A phenylalanine sits on the helical face of Helicobacter pylori ribosome-binding factor A, the one aromatic side chain in a site otherwise made largely of alanines, glutamates and polar residues. The binder directed at this site is a nanobody, numbered sequentially along its chain rather than by an antibody scheme. All structures and outcomes here are computed, so each change in binding is predicted, not measured.

Target sequence: MNAHKERLESNLLELLQEALASLNDGELNSLSVTKVECSKGKHHAYVFVLSSDHKILSKLKKAEGLIRQFVLQASGWFKCPKLSFVLDNSLEKQLRLDAIFNEIAKGKGND

Starting nanobody: EVQLVESGGGVVQPGGSLRLSCVASRISVIKSSMAWYRQTPGNQRDWLATILKNGVLIYADSVKGRFTVSRDNAKNTVYLQMNSLRPEDTALYYCRDPRGHYWGQGTLVTVSS

Co-folded model of the target and the binder:
Amino acid sequence: MNAHKERLESNLLELLQEALASLNDGELNSLSVTKVECSKGKHHAYVFVLSSDHKILSKLKKAEGLIRQFVLQASGWFKCPKLSFVLDNSLEKQLRLDAIFNEIAKGKGND
Amino acid sequence: EVQLVESGGGVVQPGGSLRLSCVASRISVIKSSMAWYRQTPGNQRDWLATILKNGVLIYADSVKGRFTVSRDNAKNTVYLQMNSLRPEDTALYYCRDPRGHYWGQGTLVTVSS
């Protein structure tokens, strides 16, 4: 278990949630950050946001500079990792798994 | 139930000052990040400032140098001190825990001669 990496990811998640809240865009400022995964060298981070709307990724990309600036101001860090935003579609995945299991159950009942 | 109640709005002349209050219940203002926003009719809410749990203050460029955020643990209250007010600061002002979804009714500030 890498406690140092886990602390960075947790701190960055909290800061990113605040950074999103600081945006003026109503779709972006209401997003929840569900997970942050940092690269081994801490140069890059994947940021998971709770949404099924792929259009928000382009909006987040355009806002990346403001988001990183907030993180630097809030943390006092010399450098902020490069951010790649990813949709957290765990609800959609669960619904798809439920549909797959229902189809398997129907097929089994026909046997 | 968490509640945030804004107050202290009113009518002031340009160049004047106002102090807004945000009284929280069921949430500790020193253990949470708190933020201020404002909204004019027909527009989205604009972020103004955040006070982080660790006390770090971050301001939008439009209000930096004129507005100051503080908090009072004993009263569980966050304040927005607004100085050098301009007509364009006329708006409905809200406080929020940035992770919260709910908005209160806000407090109206009108800057007019």

That phenylalanine is the target's F70, with Q73 and A74 nearby. Another helical stretch of the target supplies E14, Q17, E18, A21 and S22, then gives way to a loop running from L23 to S32. The starting nanobody, which is the current lead at the outset, meets this surface with its three CDR loops and part of its framework.

## Variant 1: positions 52 and 58

The changes are L52->S and I58->T, both in CDR2. The binder's L52 rests on target E18 and A74, and its I58 on target F70, Q73 and A74. The calculation strongly disfavors the pair. No reliable binding mode emerges, probably because small hydroxyl side chains cannot cover the nonpolar surface that leucine and isoleucine bury.

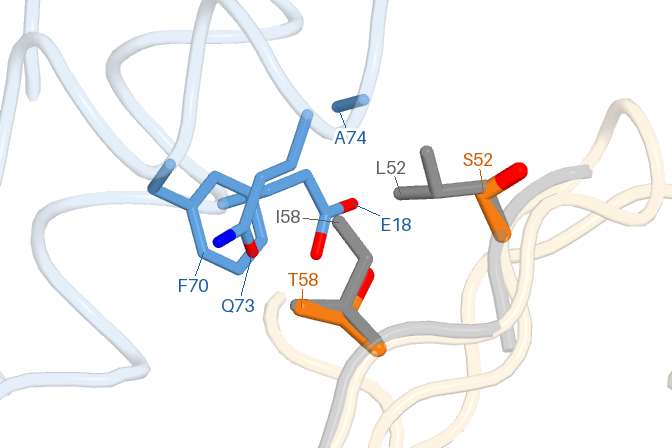
L52->S and I58->T overlaid on the lead's pose near target E18, F70, Q73 and A74, with old side chains gray, new ones orange and target residues blue. In every panel, a dashed line is a polar contact in that particular model; the discussion ignores those that don't recur across predictions.

## Variant 2: positions 33 and 98

S33->D replaces a CDR1 serine that hydrogen-bonds to target E18, and P98->T replaces a CDR3 proline lying against target E18 and A21. This is predicted to be very harmful, and the complex becomes uncertain. Aspartate may be repelled by the glutamate, while threonine gives up proline's rigid, nonpolar ring.

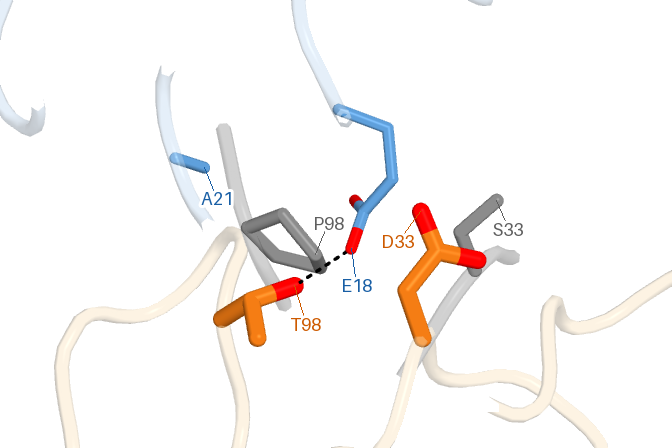
S33->D and P98->T beside target E18 and A21.

## Variant 3: positions 33, 53, 54 and 96

Here S33->D comes with K53->D, N54->E and R96->P. Besides the serine's bond to target E18, the lead has a salt bridge from K53 to target E14 and a hydrogen bond from R96 to the backbone of target N29; N54 has no lasting contact. The set is heavily disfavored by the calculation, which finds no dependable pose. Adding carboxylates near an acidic helix is a likely cause, and proline cannot donate the arginine's hydrogen bond.

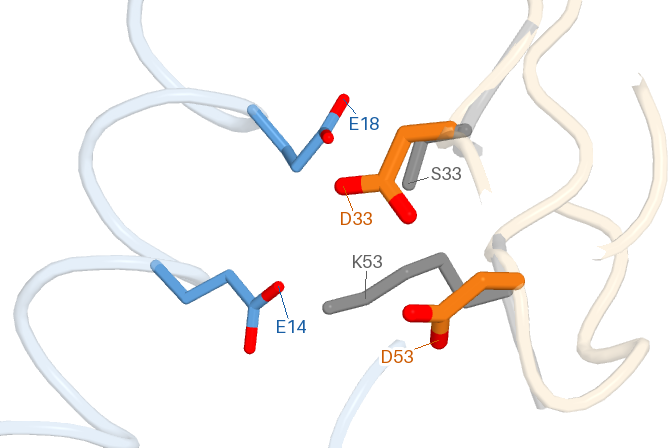
S33->D and K53->D overlaid on the lead's pose, facing target E14 and E18.

## Variant 4: positions 54 and 96

N54->V alters a CDR2 residue with no regular partner, and R96->F removes the CDR3 arginine bonded to the backbone of target N29. The predicted harm is large, leaving the binder's placement in doubt. A phenyl ring has no donor to offer that backbone, although the valine may also contribute.

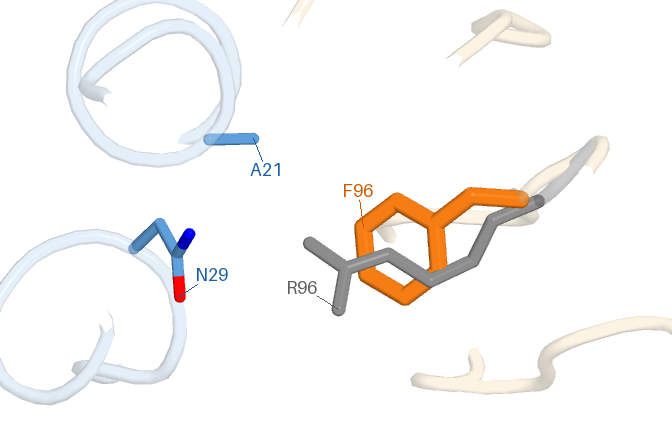
R96->F overlaid on the lead's pose near target A21 and N29.

## Variant 5: positions 96 and 98

R96->Y and P98->R both fall in CDR3, where the arginine reaches the backbone of target N29 and the proline touches target E18 and A21. The calculation disfavors them by a wide margin and settles on no trustworthy complex. Tyrosine may not reproduce arginine's reach, and a long charged side chain seems a poor cover for the alanine's methyl group.

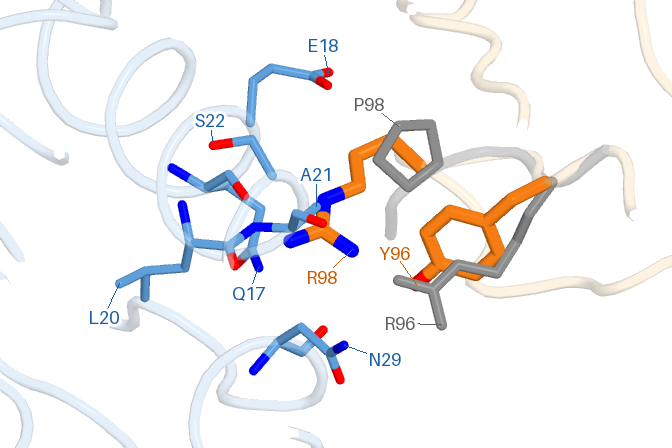
R96->Y and P98->R overlaid on the lead's pose near target E18, A21 and N29.

## Variant 6: positions 52 and 58

L52->F and I58->L exchange the side chains that lie over target E18 and A74 and over target F70, Q73 and A74, respectively. The result is predicted to be severely harmful, with no well-defined pose. Both replacements are hydrophobic, which suggests that shape matters here as well as greasiness.

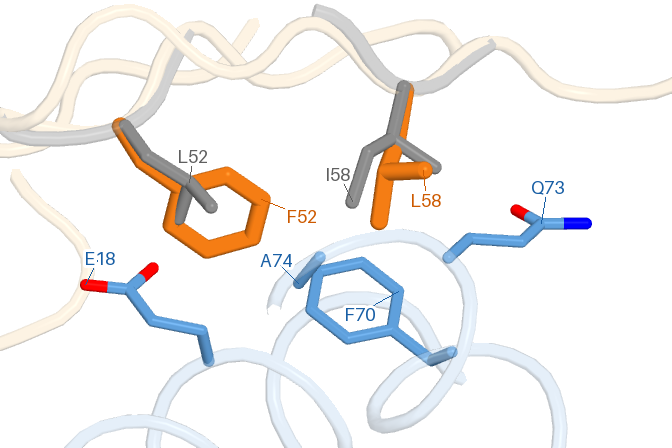
L52->F and I58->L overlaid on the lead's pose against target E18, F70, Q73 and A74.

## Variant 7: positions 33, 50, 52 and 98

This variant combines S33->Y, T50->V, L52->Y and P98->G. All the old residues lie near target E18: S33 bonds to it, L52 and P98 press on it, and T50 grazes both it and target F70. The combination is strongly disfavored, and the model cannot place it with confidence. The tyrosines may crowd the glutamate while glycine loosens CDR3.

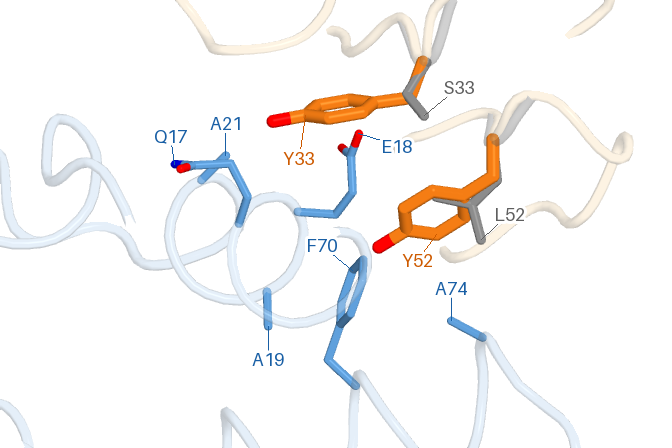
S33->Y and L52->Y overlaid on the lead's pose around target E18, A21, F70 and A74.

## Variant 8: positions 33 and 58

S33->R replaces the hydrogen-bond partner of target E18, and I58->L rebranches the side chain on target F70, Q73 and A74. Together they are predicted to be highly harmful, yielding no credible arrangement. Arginine complements glutamate in charge but may be too long for a serine's space. The leucine, shared with variant 6, could equally be responsible.

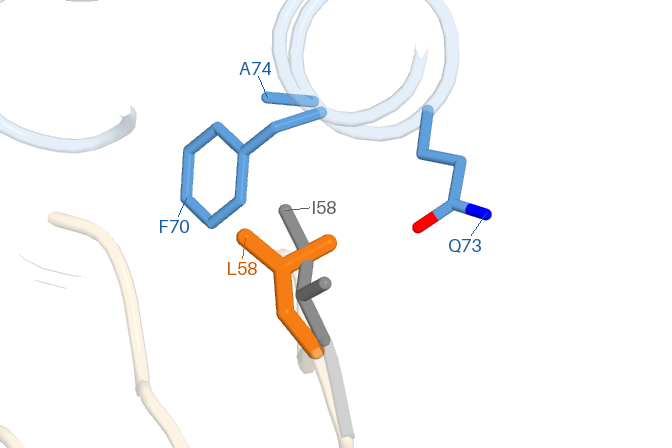
I58->L overlaid on the lead's pose beside target F70, Q73 and A74.

## Variant 9: positions 32, 57, 98 and 101

The binder receives S32->Y, L57->I, P98->A and H101->Q. Of the old residues, only P98 steadily touches the target, at E18 and A21. The calculation weighs heavily against this variant and leaves its pose unresolved. Alanine may offer too little surface at position 98, though the other changes could disturb the loops.

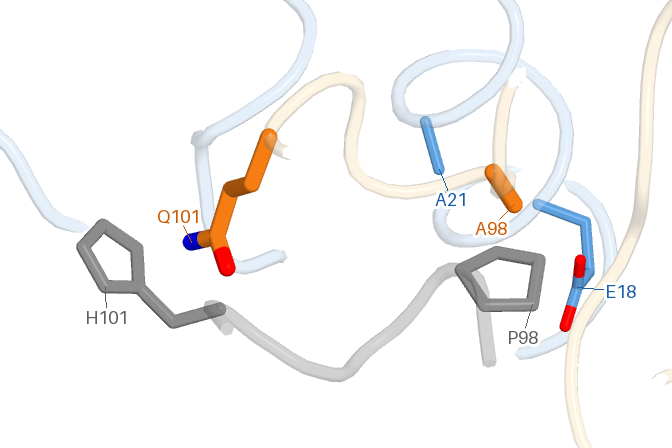
P98->A and H101->Q with target E18 and A21.

## Variant 10: positions 57 and 58

L57->I affects a CDR2 residue that makes no sustained contact, and I58->F affects its neighbor on target F70, Q73 and A74. The pair is predicted to be helpful, and this variant becomes the current lead.

The binder's F58 keeps the isoleucine's partners, while I57 stays out of contact. A broad ring plausibly fits the target's phenylalanine and alanine more fully, although its effect is not isolated. The interface also shifts elsewhere: binder T50 now hydrogen-bonds to target S22, Q44 moves onto target G26, and both Q44 and D46 let go of target N24.

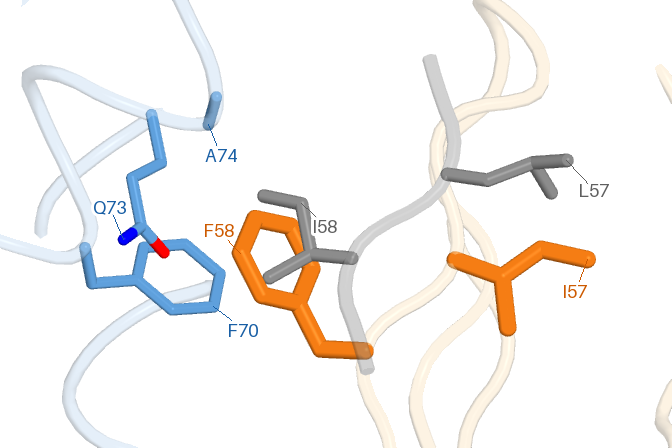
L57->I and I58->F next to target F70, Q73 and A74.

## Variant 11: positions 50 and 54

T50->N replaces the threonine now bonded to target S22, and N54->M replaces a residue that just brushes target A74. Relative to the current lead, they are sharply disfavored, and no convincing pose remains. Asparagine can form hydrogen bonds too, but its longer side chain may miss the serine. The methionine's role is unclear.

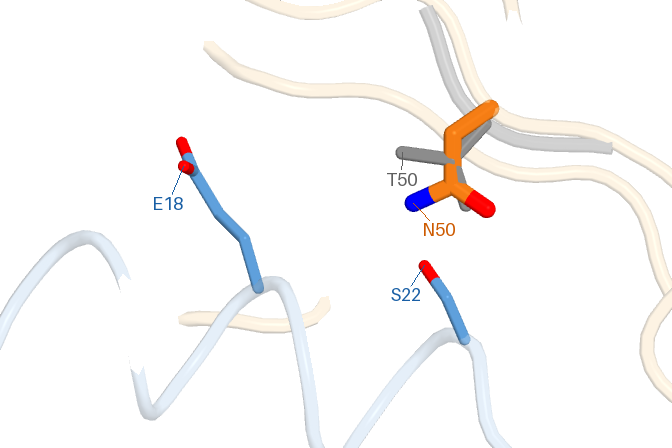
T50->N overlaid on the lead's pose near target E18 and S22.

## Variant 12: positions 56 and 98

V56->K changes a CDR2 valine without a steady partner. P98->L changes the proline, which in the current lead touches target A21 and makes a backbone hydrogen bond with target Q17. The calculation favors this variant, and both changes are carried forward.

The binder's K56 reaches the backbone of target Q73 with a hydrogen bond and lies along target A74, as suits an amine on a hydrocarbon stem. Its L98 covers target E18 and A21. Leucine probably supplies nonpolar bulk that the earlier threonine, arginine, glycine and alanine could not match, but either change may account for the gain.

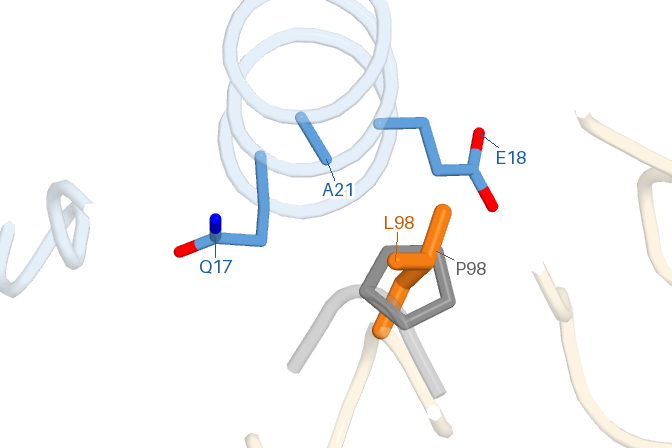
P98->L beside target Q17, E18 and A21.

## Variant 13: positions 54 and 58

N54->Y removes an asparagine that now hydrogen-bonds to the backbone of target A74, and F58->Y adds a hydroxyl to the ring on target F70, Q73 and A74. The predicted effect is very harmful, with no secure binding mode. The hydroxyl may be hard to accommodate, and the bulky Y54 may forfeit the backbone bond.

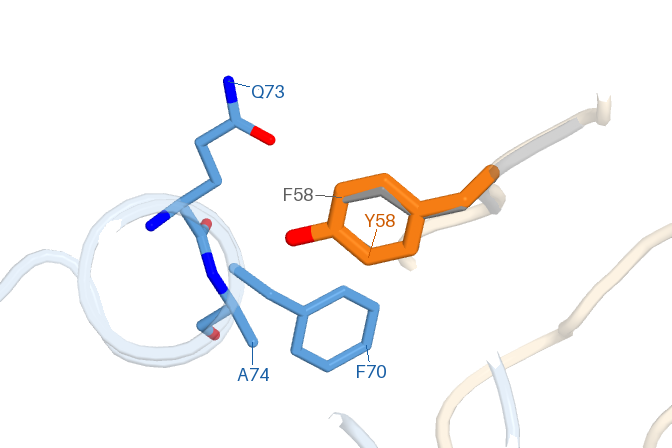
F58->Y overlaid on the lead's pose at target F70, Q73 and A74.

## Variant 14: positions 56, 58, 98 and 101

The changes are K56->F, F58->M, L98->K and H101->Y. In the lead, K56 and F58 share the target patch around Q73 and A74, L98 covers target E18 and A21, and H101 leans on target Q17 and S32. The variant is greatly disfavored and has no reliable pose. Losing the lysine's donor and putting a charge beside A21 are plausible costs, but no single cause stands out.

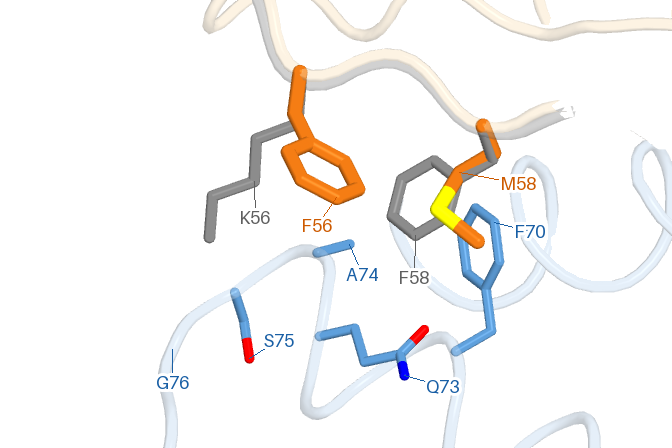
K56->F and F58->M overlaid on the lead's pose near target F70, Q73 and A74.

## Variant 15: positions 31, 32, 100 and 101

K31->D and S32->T in CDR1 accompany G100->Y and H101->N in CDR3. Only H101 is in steady contact, resting on target Q17 and S32. These changes are predicted to be helpful, and all of them enter the current lead.

The binder's N101 hydrogen-bonds to target Q17 and S32, and framework W103 gains a contact with target S30. A compact amide that both donates and accepts seems well suited to these polar partners. The other new residues make no lasting contact, though they may help indirectly through loop shape.

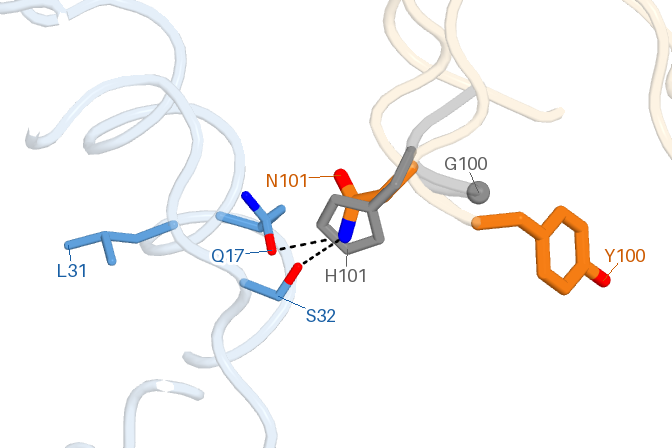
G100->Y and H101->N near target Q17, L31 and S32.

## Variant 16: positions 33, 53, 58 and 98

This variant carries S33->Y, K53->I, F58->V and L98->Y. The old residues provide the hydrogen bond to target E18, the salt bridge to target E14, and the packing on target F70 and A21, respectively. The calculation is strongly against it and gives no firm placement. Isoleucine cannot form the salt bridge, valine is much smaller than the ring, and the tyrosines may overfill the space around E18.

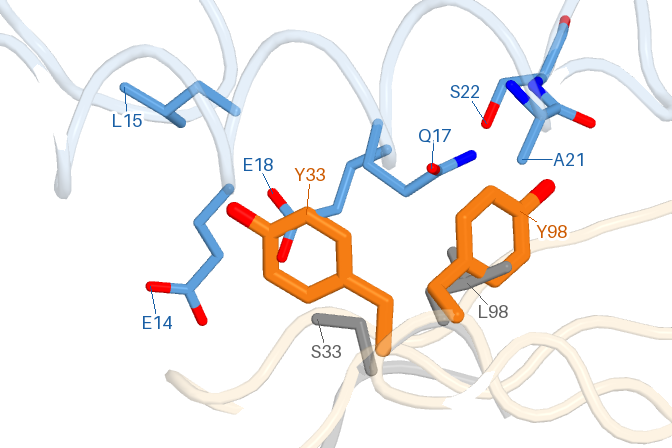
S33->Y and L98->Y overlaid on the lead's pose along target E14, Q17, E18 and A21.

## Variant 17: positions 52 and 58

L52->Y enlarges the residue on target E18 and A74, and F58->N replaces the ring on target F70, Q73 and A74. This is predicted to be very harmful.

The binder's Y52 touches target E18 and F70 but leaves A74, and N58 holds no steady contact. Binder W47 gains target A21, yet T50 loses its bond to target S22, and R45 its bonds to target G26 and N29. Poorer packing in CDR2 apparently unsettles distant parts of the interface.

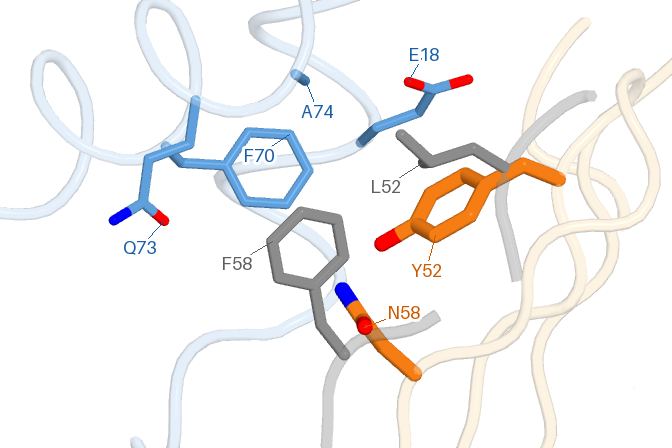
L52->Y and F58->N with target E18, F70, Q73 and A74.

## Variant 18: positions 58 and 101

F58->Y again modifies the ring over target F70, Q73 and A74, while N101->S shortens the residue bonded to target Q17 and S32. The calculation disfavors the pair by a large margin.

The binder's Y58 retains only target F70, and neighboring K56 slips off target A74. Its S101 merely grazes target S32. The hydroxyl may push the ring out of place, consistent with variant 13, and serine appears too short to span the asparagine's partners.

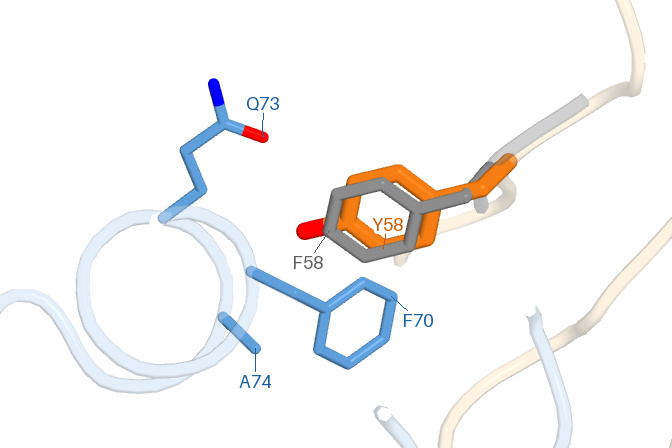
F58->Y beside target F70, Q73 and A74.

## Variant 19: positions 30 and 53

I30->A trims a CDR1 residue with no regular target contact, and K53->R exchanges the lysine paired with target E14. The pair is predicted to be harmless but brings no clear gain, so the current lead stands. The binder's R53 keeps the salt bridge and A30 remains out of contact, suggesting that either positive side chain serves at position 53.

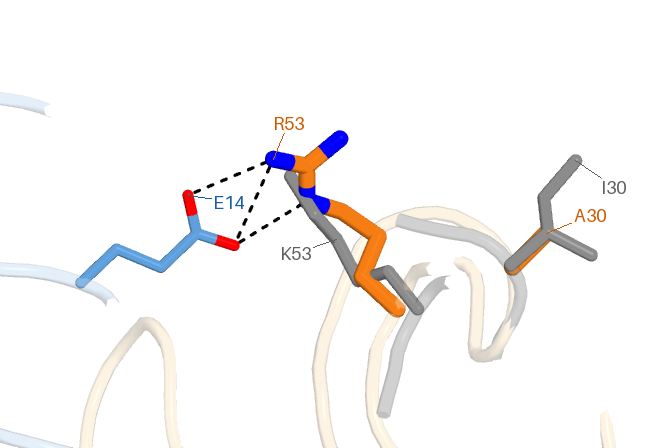
I30->A and K53->R with target E14.

## What the target wants

The best design overall is variant 15, which differs from the start by K31->D, S32->T, V56->K, L57->I, I58->F, P98->L, G100->Y and H101->N. The calculation favors it far above the starting nanobody and is confident of its interface.

Final nanobody: EVQLVESGGGVVQPGGSLRLSCVASRISVIDTSMAWYRQTPGNQRDWLATILKNGKIFYADSVKGRFTVSRDNAKNTVYLQMNSLRPEDTALYYCRDLRYNYWGQGTLVTVSS

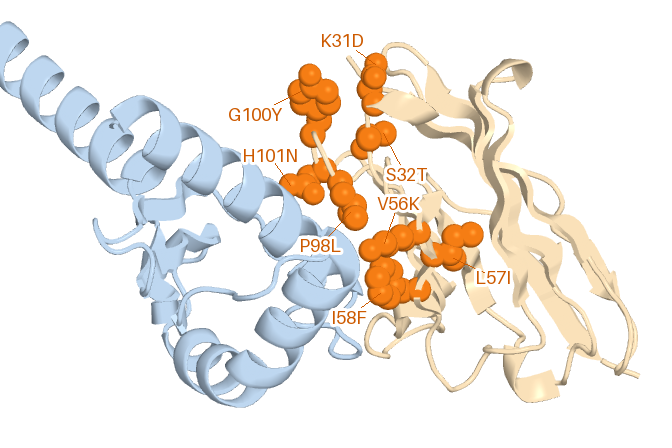
The whole final complex, with the target pale blue, the binder pale orange and side chains that differ from the start as orange spheres.

The predictions favor well-fitted nonpolar side chains on the target's helices: phenylalanine at binder position 58 over target F70, Q73 and A74, leucine at 52 over E18 and A74, and leucine at 98 over E18 and A21.

Around these, they favor polar groups of the proper reach. On the binder, that means serine at 33 for target E18, threonine at 50 for target S22, lysine or arginine at 53 for target E14, lysine at 56 for the target's Q73 backbone, and asparagine at 101 for target Q17 and S32. Binder R96 and the framework residues Y37, Q44, R45, W47 and W103 hold the stretch from target A21 to S30.

The predictions argue against acidic side chains facing target E14 and E18, large residues at binder position 33, aromatic rings at 52, smaller or more polar residues at 58, and loss of the arginine at 96. Because every variant carries more than one change, these preferences are inferred from combinations, and none is established for a single residue alone.